Substitutions in a minibinder against a bacterial methyltransferase

The target is a bacterial methyltransferase, or possibly one domain of it.

Target sequence: MAKRSKKTVKSKRAGKPAAKKPAAAAASRIAAVPEEDLIVRIDGEPWVKLADGRELAKWSKQDEIRYNQGNRQAEKYLFFRRVFDFLTENEIRGNYLEFGCHRCRTFRMALTEARRHNQDHMKFFAFDSFEGLPIPTTETSVTKWTQGALTTSEQSFQDLVHKHGIYVDRVKTIKGFYSDSLTDELQTQFVAKENKIALVTVDCDLYESAVPVFDFIEPLLQDGSVIYMDDLFVGNKANPTRGVARAFLEFQKRSKWRFIRHLDVGWWGRTYIARTADDGIDGVY

Starting binder sequence: MREFFDYFDDYKNGYLNEEEFDEALIEVWSGLSFGNKHREEMEKVYEQVRKDGVKRIAKEQGSDSAFFNYDDAKEIIEELIERLLAVKNR

A model of the two together, with the target as the first chain:
């Protein structure tokens, strides 16, 4: 199941305080089976351990959900670990932008790994429509709840950031549909303040949403900027003539930047590294 | 309620994991408590309802973590709403 821009398909983890070594912190439980747990040795050669069908027959629905959700969450956490390690080692200083923030799930992963990599200079920008959410009404509570409720997804996003407690002062939200919010004026302000991108998450599944995002970020890119497209292979059976894939292919043709294929993120996403094309070298690697 | 639950069920499998469930409860707390003089007390109510709900459901499932089907989530969300409104209206 893929991550969606409005509901953010999860590769999120469940927390547990016990026993986690630093290297395995995100990989626990059923959801994050480390590679070494899957391998048996036969005559000194590594072999993939195949599951026993009788043991799998005992799985509950919850066991299946935990396994599948955990694996997807671990893929996304691994990506953030790797990309922040890359940014740090290569001294790519800049900001984090996320387009399609939903419930702050991916955004909190980025905050966490930024903190683990001491990104104290980084600013974090969350771009979303922040449209109102469905009201949790029942026949018995509808009237009382609706009389006093403020149901703004932007406020609840900010509350999630505050409860998470990482880099709270460095988080900004930019509300609105991208056709309304990604104005030339805002872009000019970002350029004037030297808000270069270190990492941008593009969590848009619609072509029409992705086009203005790419146009907005283009002057903010620098050598080494990482673009993560969370929906690159989602929908339309990964047809590149649709969605964000189409928008990105078209963006590549009109941009001064070249894009180096970098990391695959689960089955759904991929990163690219931006670089200038000023040396005349062509190619894909 | 169904639309609210479905909004947080990102994997479309009929369950909220603990993170999805917590996000749903935070939405209720944030929406009812914003700008209210009792916000700190209301936050403690939210935290207690979440803690008790997770513990109960995890125990029923024989697990260290909980997955919330619609009926379980609805029951706990309704409890949260009513307890928060009782504090808000004092």
């Amino acid at each position: 199941m893929a991550k969606r821009s409005k509901k953010t398909v999860k590769s999120k983890r469940a927390g547990k305080p016990a026993a986690k070594k630093p290297a395995a912190a995100a990989a626990s439980r059923i959801a994050a089976v480390p590679e070494e747990d899957l391998i048996v040795r036969i005559d000194g050669e590594p072999w993939v351990k195949l599951a026993d069908g009788r043991e799998l027959a005992k799985w509950s629905k919850q066991d299946e959900i935990r396994y599948n959700q955990g694996n997807r969450q671990a893929e996304k956490y691994l990506f953030f670990r790797r990309v922040f390690d890359f940014l740090t080692e290569n001294e790519i200083r800049g900001n984090y932008l996320e387009f399609g923030c939903h419930r702050c799930r991916t955004f909190r992963m980025a905050l966490t790994e930024a903190r683990r990599h001491n990104q104290d200079h980084m600013k974090f920008f969350a771009f979303d429509s922040f449209e109102g959410l469905p009201i949790p009404t029942t026949e018995t509570s509808v009237t009382k709840w609706t009389q006093g409720a403020l149901t703004t997804s932007e406020q609840s996003f900010q509350d999630l950031v505050h409860k998470h407690g990482i880099y709270v002062d460095r988080v900004k939200t930019i509300k609105g549909f991208y056709s309304d919010s990604l104005t030339d004026e805002l872009q000019t302000q970002f350029v004037a303040k030297e808000n270069k991108i270190a990492l941008v998450t593009v969590d848009c599944d619609l072509y029409e949403s992705a086009v203005p995002v790419f146009d907005f970020i283009e002057p903010l890119l620098q050598d080494g900027s990482v673009i993560y497209m969370d929906d690159l292979f989602v929908g339309n059976k990964a047809n590149p003539t649709r969605g964000v894939a189409r928008a990105f292919l078209e963006f590549q043709k009109r941009s001064k930047w070249r894009f180096i294929r970098h990391l695959d993120v689960g089955w759904w996403g991929r990163t690219y590294i931006a670089r200038t094309a000023d040396d005349g070298i062509d190619g894909v690697y | 309620m169904r639309e609210f639950f479905d909004y947080f069920d990102d994997y479309k499998n009929g369950y909220l994991n603990e993170e999805e469930f917590d996000e749903a409860l935070i939405e209720v707390w944030s929406g009812l408590s914003f700008g209210n003089k009792h916000r700190e007390e209301m936050e403690k109510v939210y935290e207690q309802v979440r803690k008790d709900g997770v513990k109960r459901i995890a125990k029923e499932q024989g697990s260290d973590s909980a997955f919330f089907n619609y009926d379980d989530a609805k029951e706990i969300i309704e409890e949260l709403i009513e307890r928060l409104l009782a504090v808000k209206n004092r």

Every structure and every effect on binding described here is a computed prediction, not a measurement.

Round 1 makes E19W and W29K in helix 2 of the starting binder. E19 has no steady target contact, while W29 packs against target D159. The pair is predicted to be deleterious. No reliable bound pose emerges, so there is no telling whether the lysine pairs with the aspartate, and the starting design remains the parent sequence, meaning the best design so far.

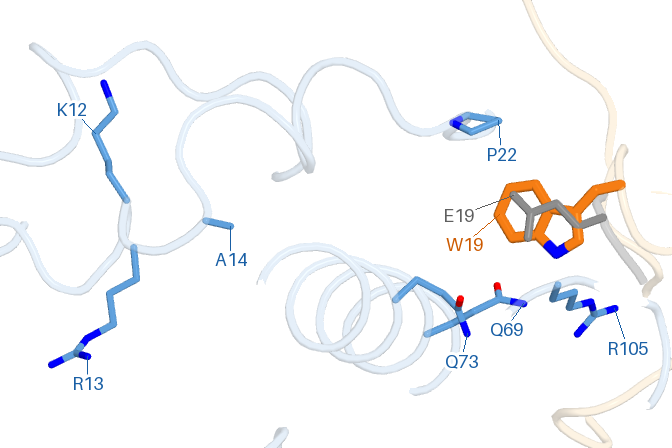
E19W with target Q69, Q73 and R105, showing the old side chain in gray, the new one in orange and target residues in blue. The close-ups each come from a single predicted structure, whose polar contacts are dashed; only those that persist from model to model count as bonds in the text.

Round 2 combines D6E in helix 1, E19K in helix 2 and E78R in helix 4. Of these, only E78 has a steady partner, target T138. The set is predicted to be deleterious and is dropped. Its placement is uncertain, but turning two acids into bases may be a poor match for this arginine-rich site.

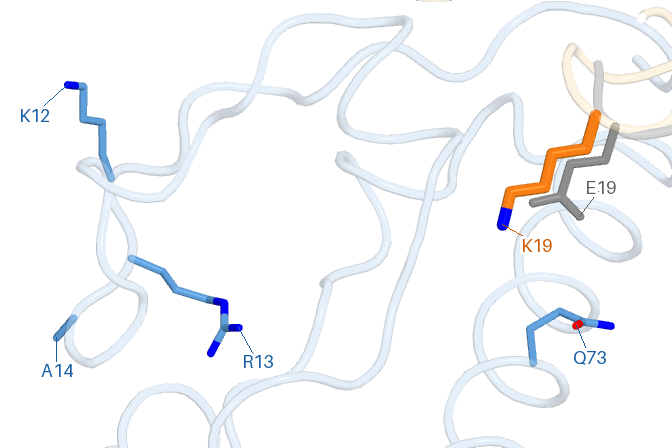
E19K with target K12, R13, A14 and Q73.

Round 3 tries E47L in helix 3 and K74R in helix 4. E47 forms a salt bridge with target K163, and K74 makes no consistent contact. The prediction is deleterious, so the parent sequence stays. Leucine cannot keep the salt bridge, a plausible cost, though there is no trustworthy pose to confirm it.

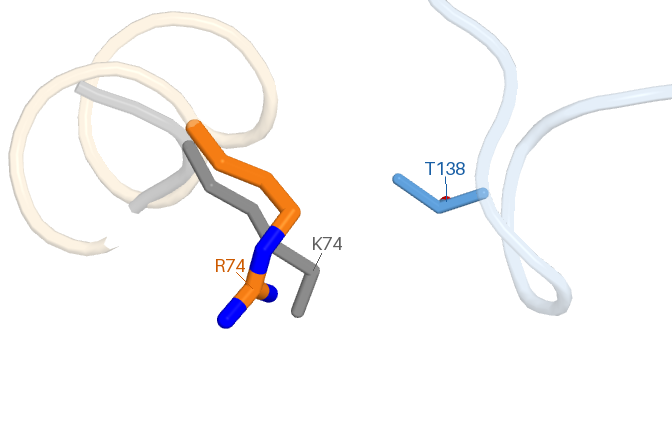
K74R, laid onto the parent's pose, with target T138.

Round 4 makes two loop substitutions, Y11K and S63E. Y11 lies against target Q69 and R72, and S63 hydrogen-bonds to target R66. Together they are predicted to be deleterious, and neither is kept. The new contacts cannot be assigned, but trading an aromatic ring for a positive charge beside an arginine could be unfavorable.

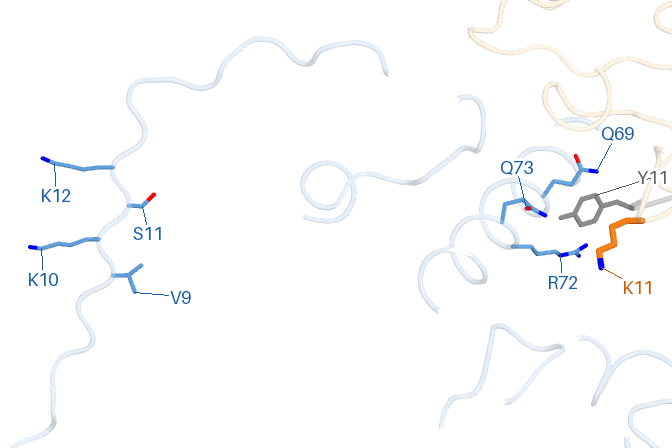
Y11K with target K12, Q69, R72 and Q73.

Round 5 pairs E20S in helix 2 with L85W in helix 4. E20 only grazes target R105, and L85 rests on target K144. The effect is predicted to be neutral, leaving the parent sequence in place. Binder S20 hydrogen-bonds to R105, W85 still contacts K144, and binder E82 gains packing and a salt bridge with that lysine. These extra contacts bring no evident advantage.

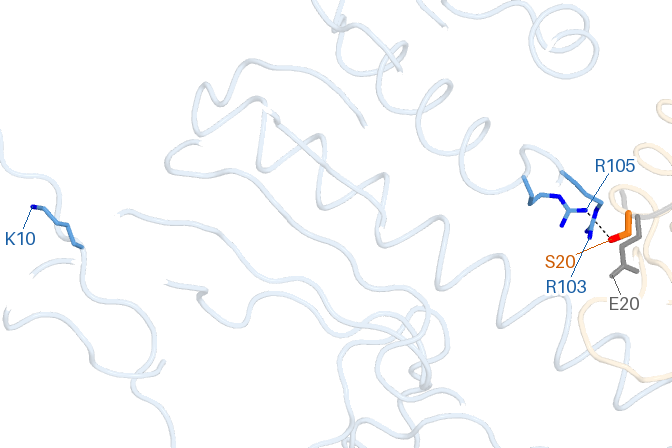
E20S with target K10, R103 and R105.

Round 6 makes N13E, in the loop after helix 1, and S30N, in helix 2. N13 touches target I65, while S30 fits against target S156 and D159 and hydrogen-bonds to the latter. This variant is predicted to be strongly deleterious and is discarded. Without a dependable pose, two guesses remain open: a charge may sit badly against isoleucine, or asparagine may crowd a spot suited to serine.

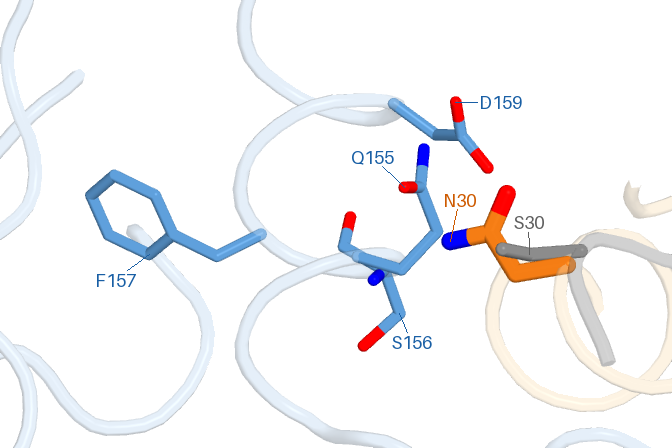
S30N, laid onto the parent's pose, with target Q155, S156, F157 and D159.

Round 7 changes two loops with N13G and D64S. N13 is the partner of target I65, and D64 has no regular contact. The result is again predicted to be strongly deleterious, and nothing carries forward. The binder cannot be placed with confidence, but glycine might lose packing and loosen the loop. Both variants lacking N13 fare badly, which hints at a role for it, although neither changes it alone.

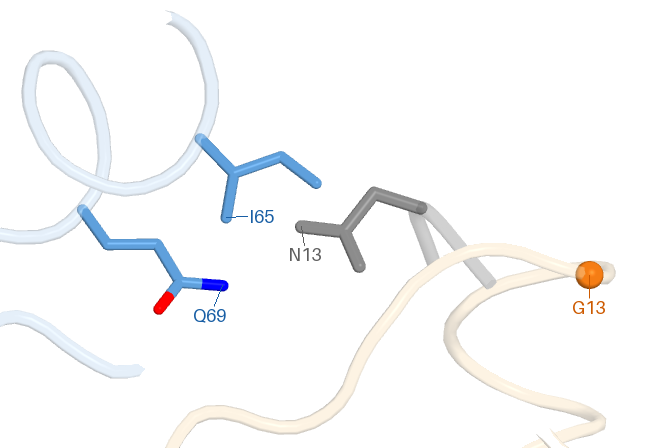
N13G, laid onto the parent's pose, with target I65 and Q69.

Round 8 introduces F4K in helix 1, Y11V in the following loop and L32Q in helix 2. F4 covers target I135 and P136, Y11 meets target Q69 and R72, and L32 touches target W145. Predicted to be strongly deleterious, the trio is rejected. No clear pose results. Two hydrophobic contacts are handed to polar side chains and position 11 loses its ring, so lost packing is a reasonable explanation.

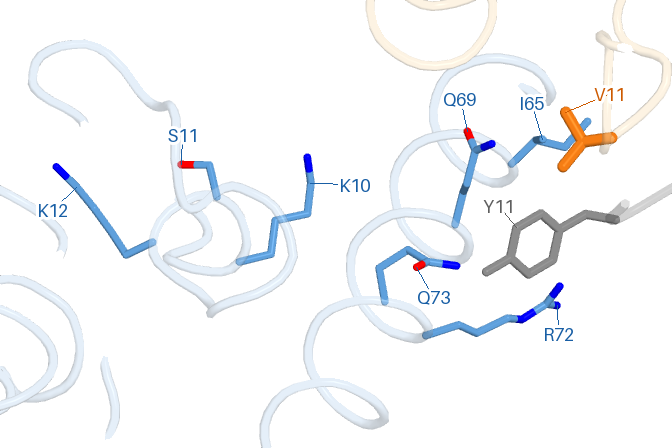
Y11V with target I65, Q69, R72 and Q73.

Round 9 is a single substitution, F67S, at a loop residue that packs against target I65 and R66. It is predicted to be neutral, and the parent sequence keeps F67. The serine has no steady contact and the pose shifts, with binder F8 reaching target L133 and binder N17 losing its hydrogen bond to target Q69. The ring seems dispensable here, perhaps because the shift compensates.

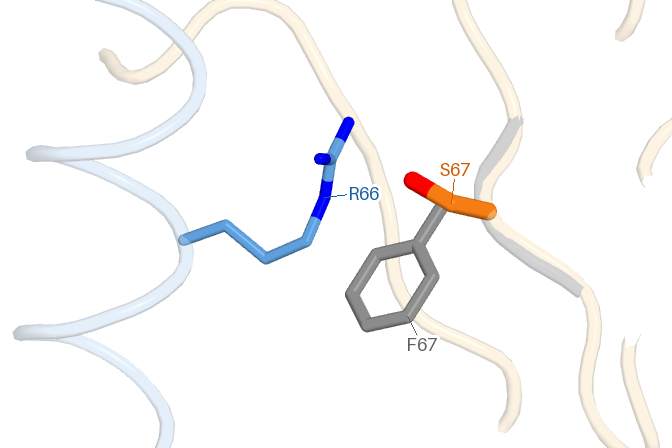
F67S with target R66, the old binder laid onto the new pose.

Round 10 makes F34H in the loop after helix 2, where the phenylalanine leans on target Q155. This is predicted to be beneficial, and the variant becomes the parent sequence. Histidine keeps the packing and adds a hydrogen bond to Q155. A polar ring probably suits the glutamine amide better, since it offers both a flat face and a hydrogen-bonding nitrogen.

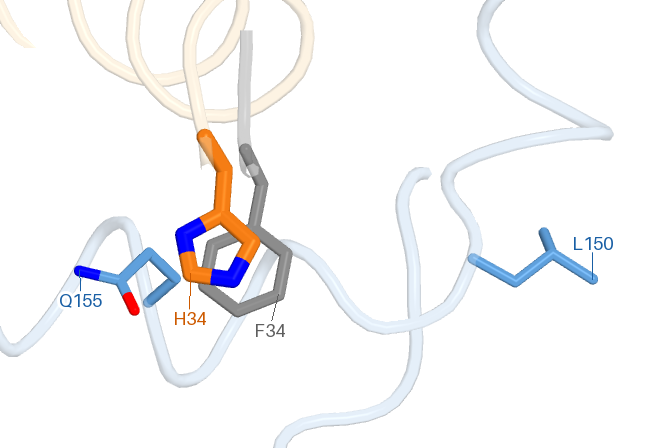
F34H with target L150 and Q155.

Round 11 combines E27Y and G31A in helix 2 with N69S in a loop. E27 touches target L133 and hydrogen-bonds to target S156, while G31 and N69 have no steady partners. The combination is predicted to be strongly beneficial, and all three substitutions enter the parent sequence.

In a shifted pose, binder Y27 hydrogen-bonds to the backbone of target L133 and packs among target L133, I135, T152, S153 and S156. Binder A31 also meets I135, and binder S69 remains out of contact. Elsewhere, binder Y7, Y15 and E23 gain contacts with target G132, Q62 and L160 respectively, while binder F4 leaves L133 and binder S30 loses a hydrogen bond to the S156 backbone. Tyrosine likely fills space that glutamate cannot, and alanine may steady the helix, but their shares cannot be separated.

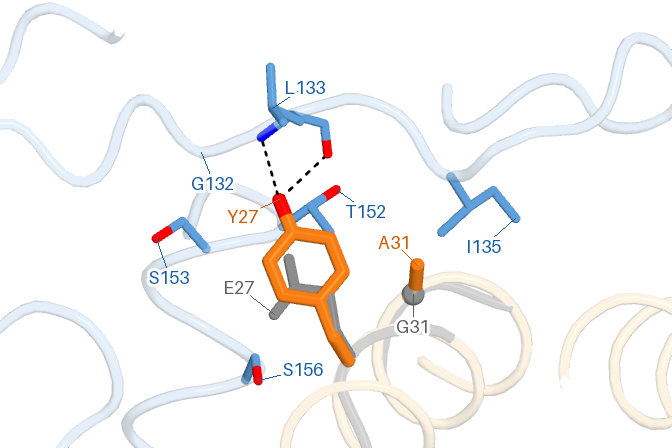
E27Y and G31A with target L133, I135, T152, S153 and S156, the old binder laid onto the new pose.

Round 12 tests I26M in helix 2, where the isoleucine sits against target L160 and K163. The substitution is predicted to be deleterious and is not adopted. Methionine keeps both partners and also reaches target D159, but the surroundings of K163 rearrange. Binder D22 and Y46 gain polar contacts with it, binder W29 and E43 lose their contacts, and binder R50 brings a positive charge close. That exchange may cost more than the added reach provides.

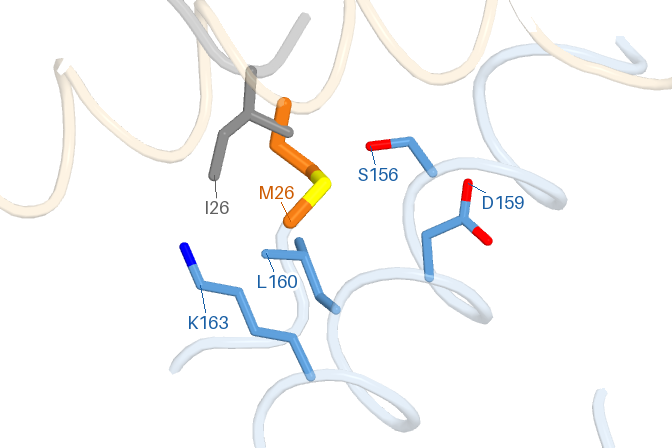
I26M with target S156, D159, L160 and K163.

Round 13 makes M1L at the N-terminus and E18K in helix 2. M1 rests on target P136, and E18 has no consistent contact. The prediction is strongly deleterious, so both are dropped. Binder L1 contacts target W145 instead, and the pose shifts, losing the Y7, Y15 and E23 contacts that the binder gains in round 11. Either the relocated terminus or the charge reversal could be responsible.

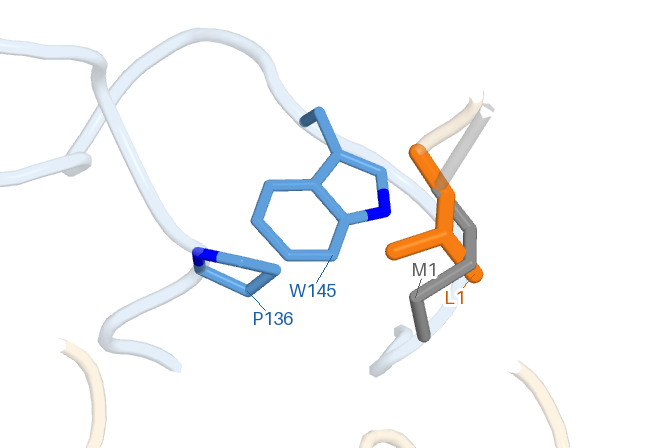
M1L with target P136 and W145.

Round 14 puts Y7L in helix 1, with I77L and K88S in helix 4. Y7 packs against target R103, G132 and L133 and makes a backbone hydrogen bond to R103. I77 just brushes target P136, and K88 has no steady contact in this parent. The set is predicted to be strongly deleterious and is discarded. Binder L7 keeps the hydrogen bond and L133 but loses the other packing, and neither new helix 4 residue engages the target. The pose shifts, and binder Y15 loses its hydrogen bond to target Q62. The missing ring is the likeliest cause, though it is not tested alone.

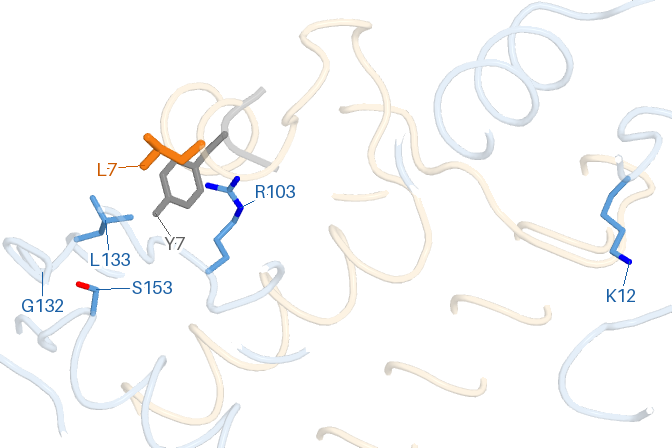
Y7L with target R103, G132, L133 and S153.

Round 15 makes three loop substitutions, Y11N, H34E and F67Y. Y11 touches target Q69, H34 contacts target W145 and hydrogen-bonds to target Q155, and F67 lies on target I65 and R66. These are predicted to be strongly deleterious together, and the parent sequence stands. Binder N11 hardly reaches Q69, E34 touches Q155 without the hydrogen bond, and Y67 has no steady contact. Binder Y15 also leaves target Q62 and I65 as the pose moves, so the penalty may reflect several losses at once.

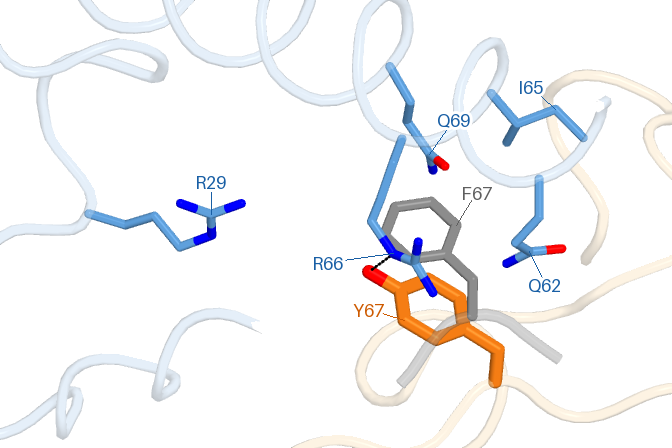
F67Y with target Q62, I65, R66 and Q69.

Round 16 tries I81H in helix 4, at a residue packed against target P136. It is predicted to be deleterious, so I81 stays. The histidine contacts target T137 instead. Binder L32 loses target I135 and binder Y7 loses target G132, although binder F4 gains target L133. An aliphatic side chain probably matches the nonpolar proline ring better.

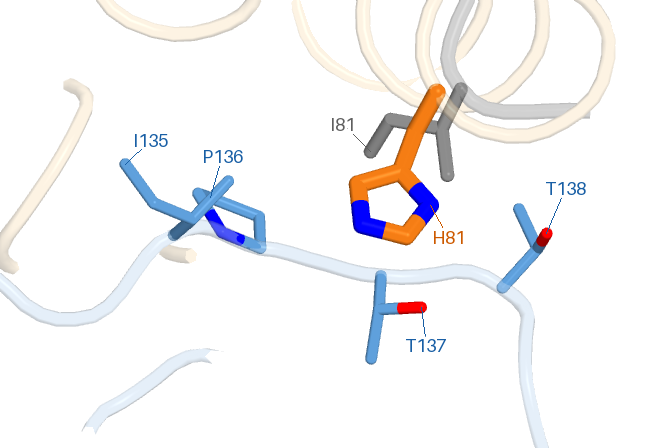
I81H with target I135, P136, T137 and T138.

Round 17 combines I26M and W29F, about one turn apart on helix 2. I26 contacts target L160 and K163, and W29 contacts target D159 and K163. The pair is predicted to be beneficial and joins the parent sequence. Binder M26 spans D159, L160 and K163, while F29 only skims D159. The polar contacts around K163 rearrange as in round 12, and binder E23 loses L160.

Since I26M alone is predicted to be deleterious on the same parent, W29F makes the difference when methionine is present. The smaller ring may give methionine room, though the similar contacts do not establish this, and W29F alone is untested.

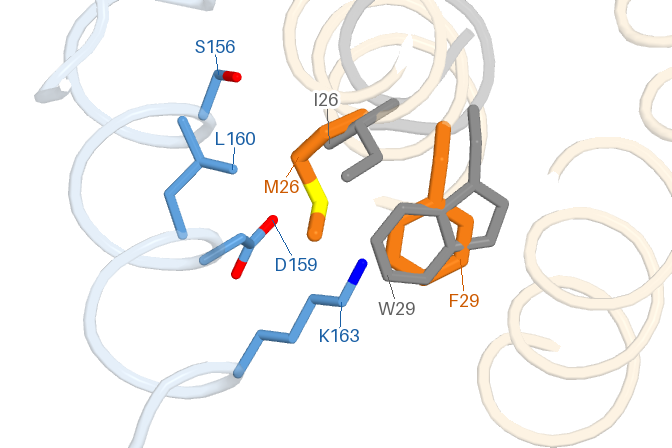
I26M and W29F with target S156, D159, L160 and K163.

The best design overall carries I26M, E27Y, W29F, G31A, F34H and N69S. Together these are predicted to be strongly beneficial relative to the start, and the interface is modelled with confidence.

Final binder sequence: MREFFDYFDDYKNGYLNEEEFDEALMYVFSALSHGNKHREEMEKVYEQVRKDGVKRIAKEQGSDSAFFSYDDAKEIIEELIERLLAVKNR

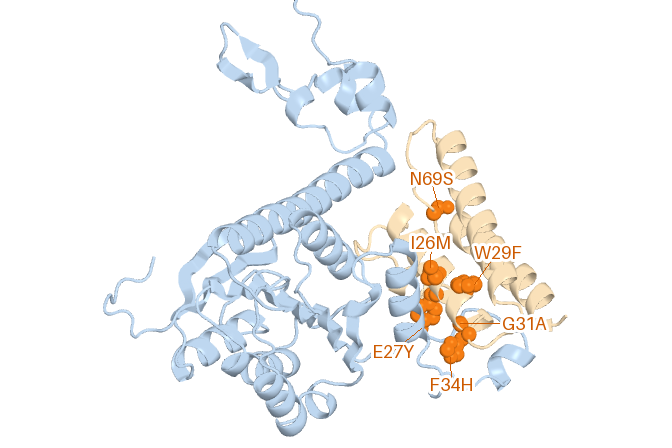
The whole final complex, with the target in pale blue, the binder in pale orange and side chains that differ from the start as orange spheres.

For this target, the predictions favor nonpolar and aromatic cover over its loop from G132 to P136, supplied by binder M1, F4, Y7, Y27, A31, L32 and I81. Tyrosine at binder position 27 both packs broadly and hydrogen-bonds to the target backbone. Along the target helix from Q155 to K163, they favor a hydrogen-bonding ring at binder position 34, probably a small serine at 30, and methionine at 26 when 29 is phenylalanine rather than tryptophan.

Around that core, binder acids D10 and E23 pair with the target's R103, R105 and R108 cluster, binder D22 and E47 with target K163, and binder R39 with target D159. Binder Y11, N13, Y15 and N17 lay rings and amides along the target helix from Q62 to R72. The predictions argue against swapping the binder's acids for bases, putting polar side chains against target I135 and P136, removing the rings at binder positions 7 and 11, and replacing binder N13, though most of those warnings come from substitutions made in combination.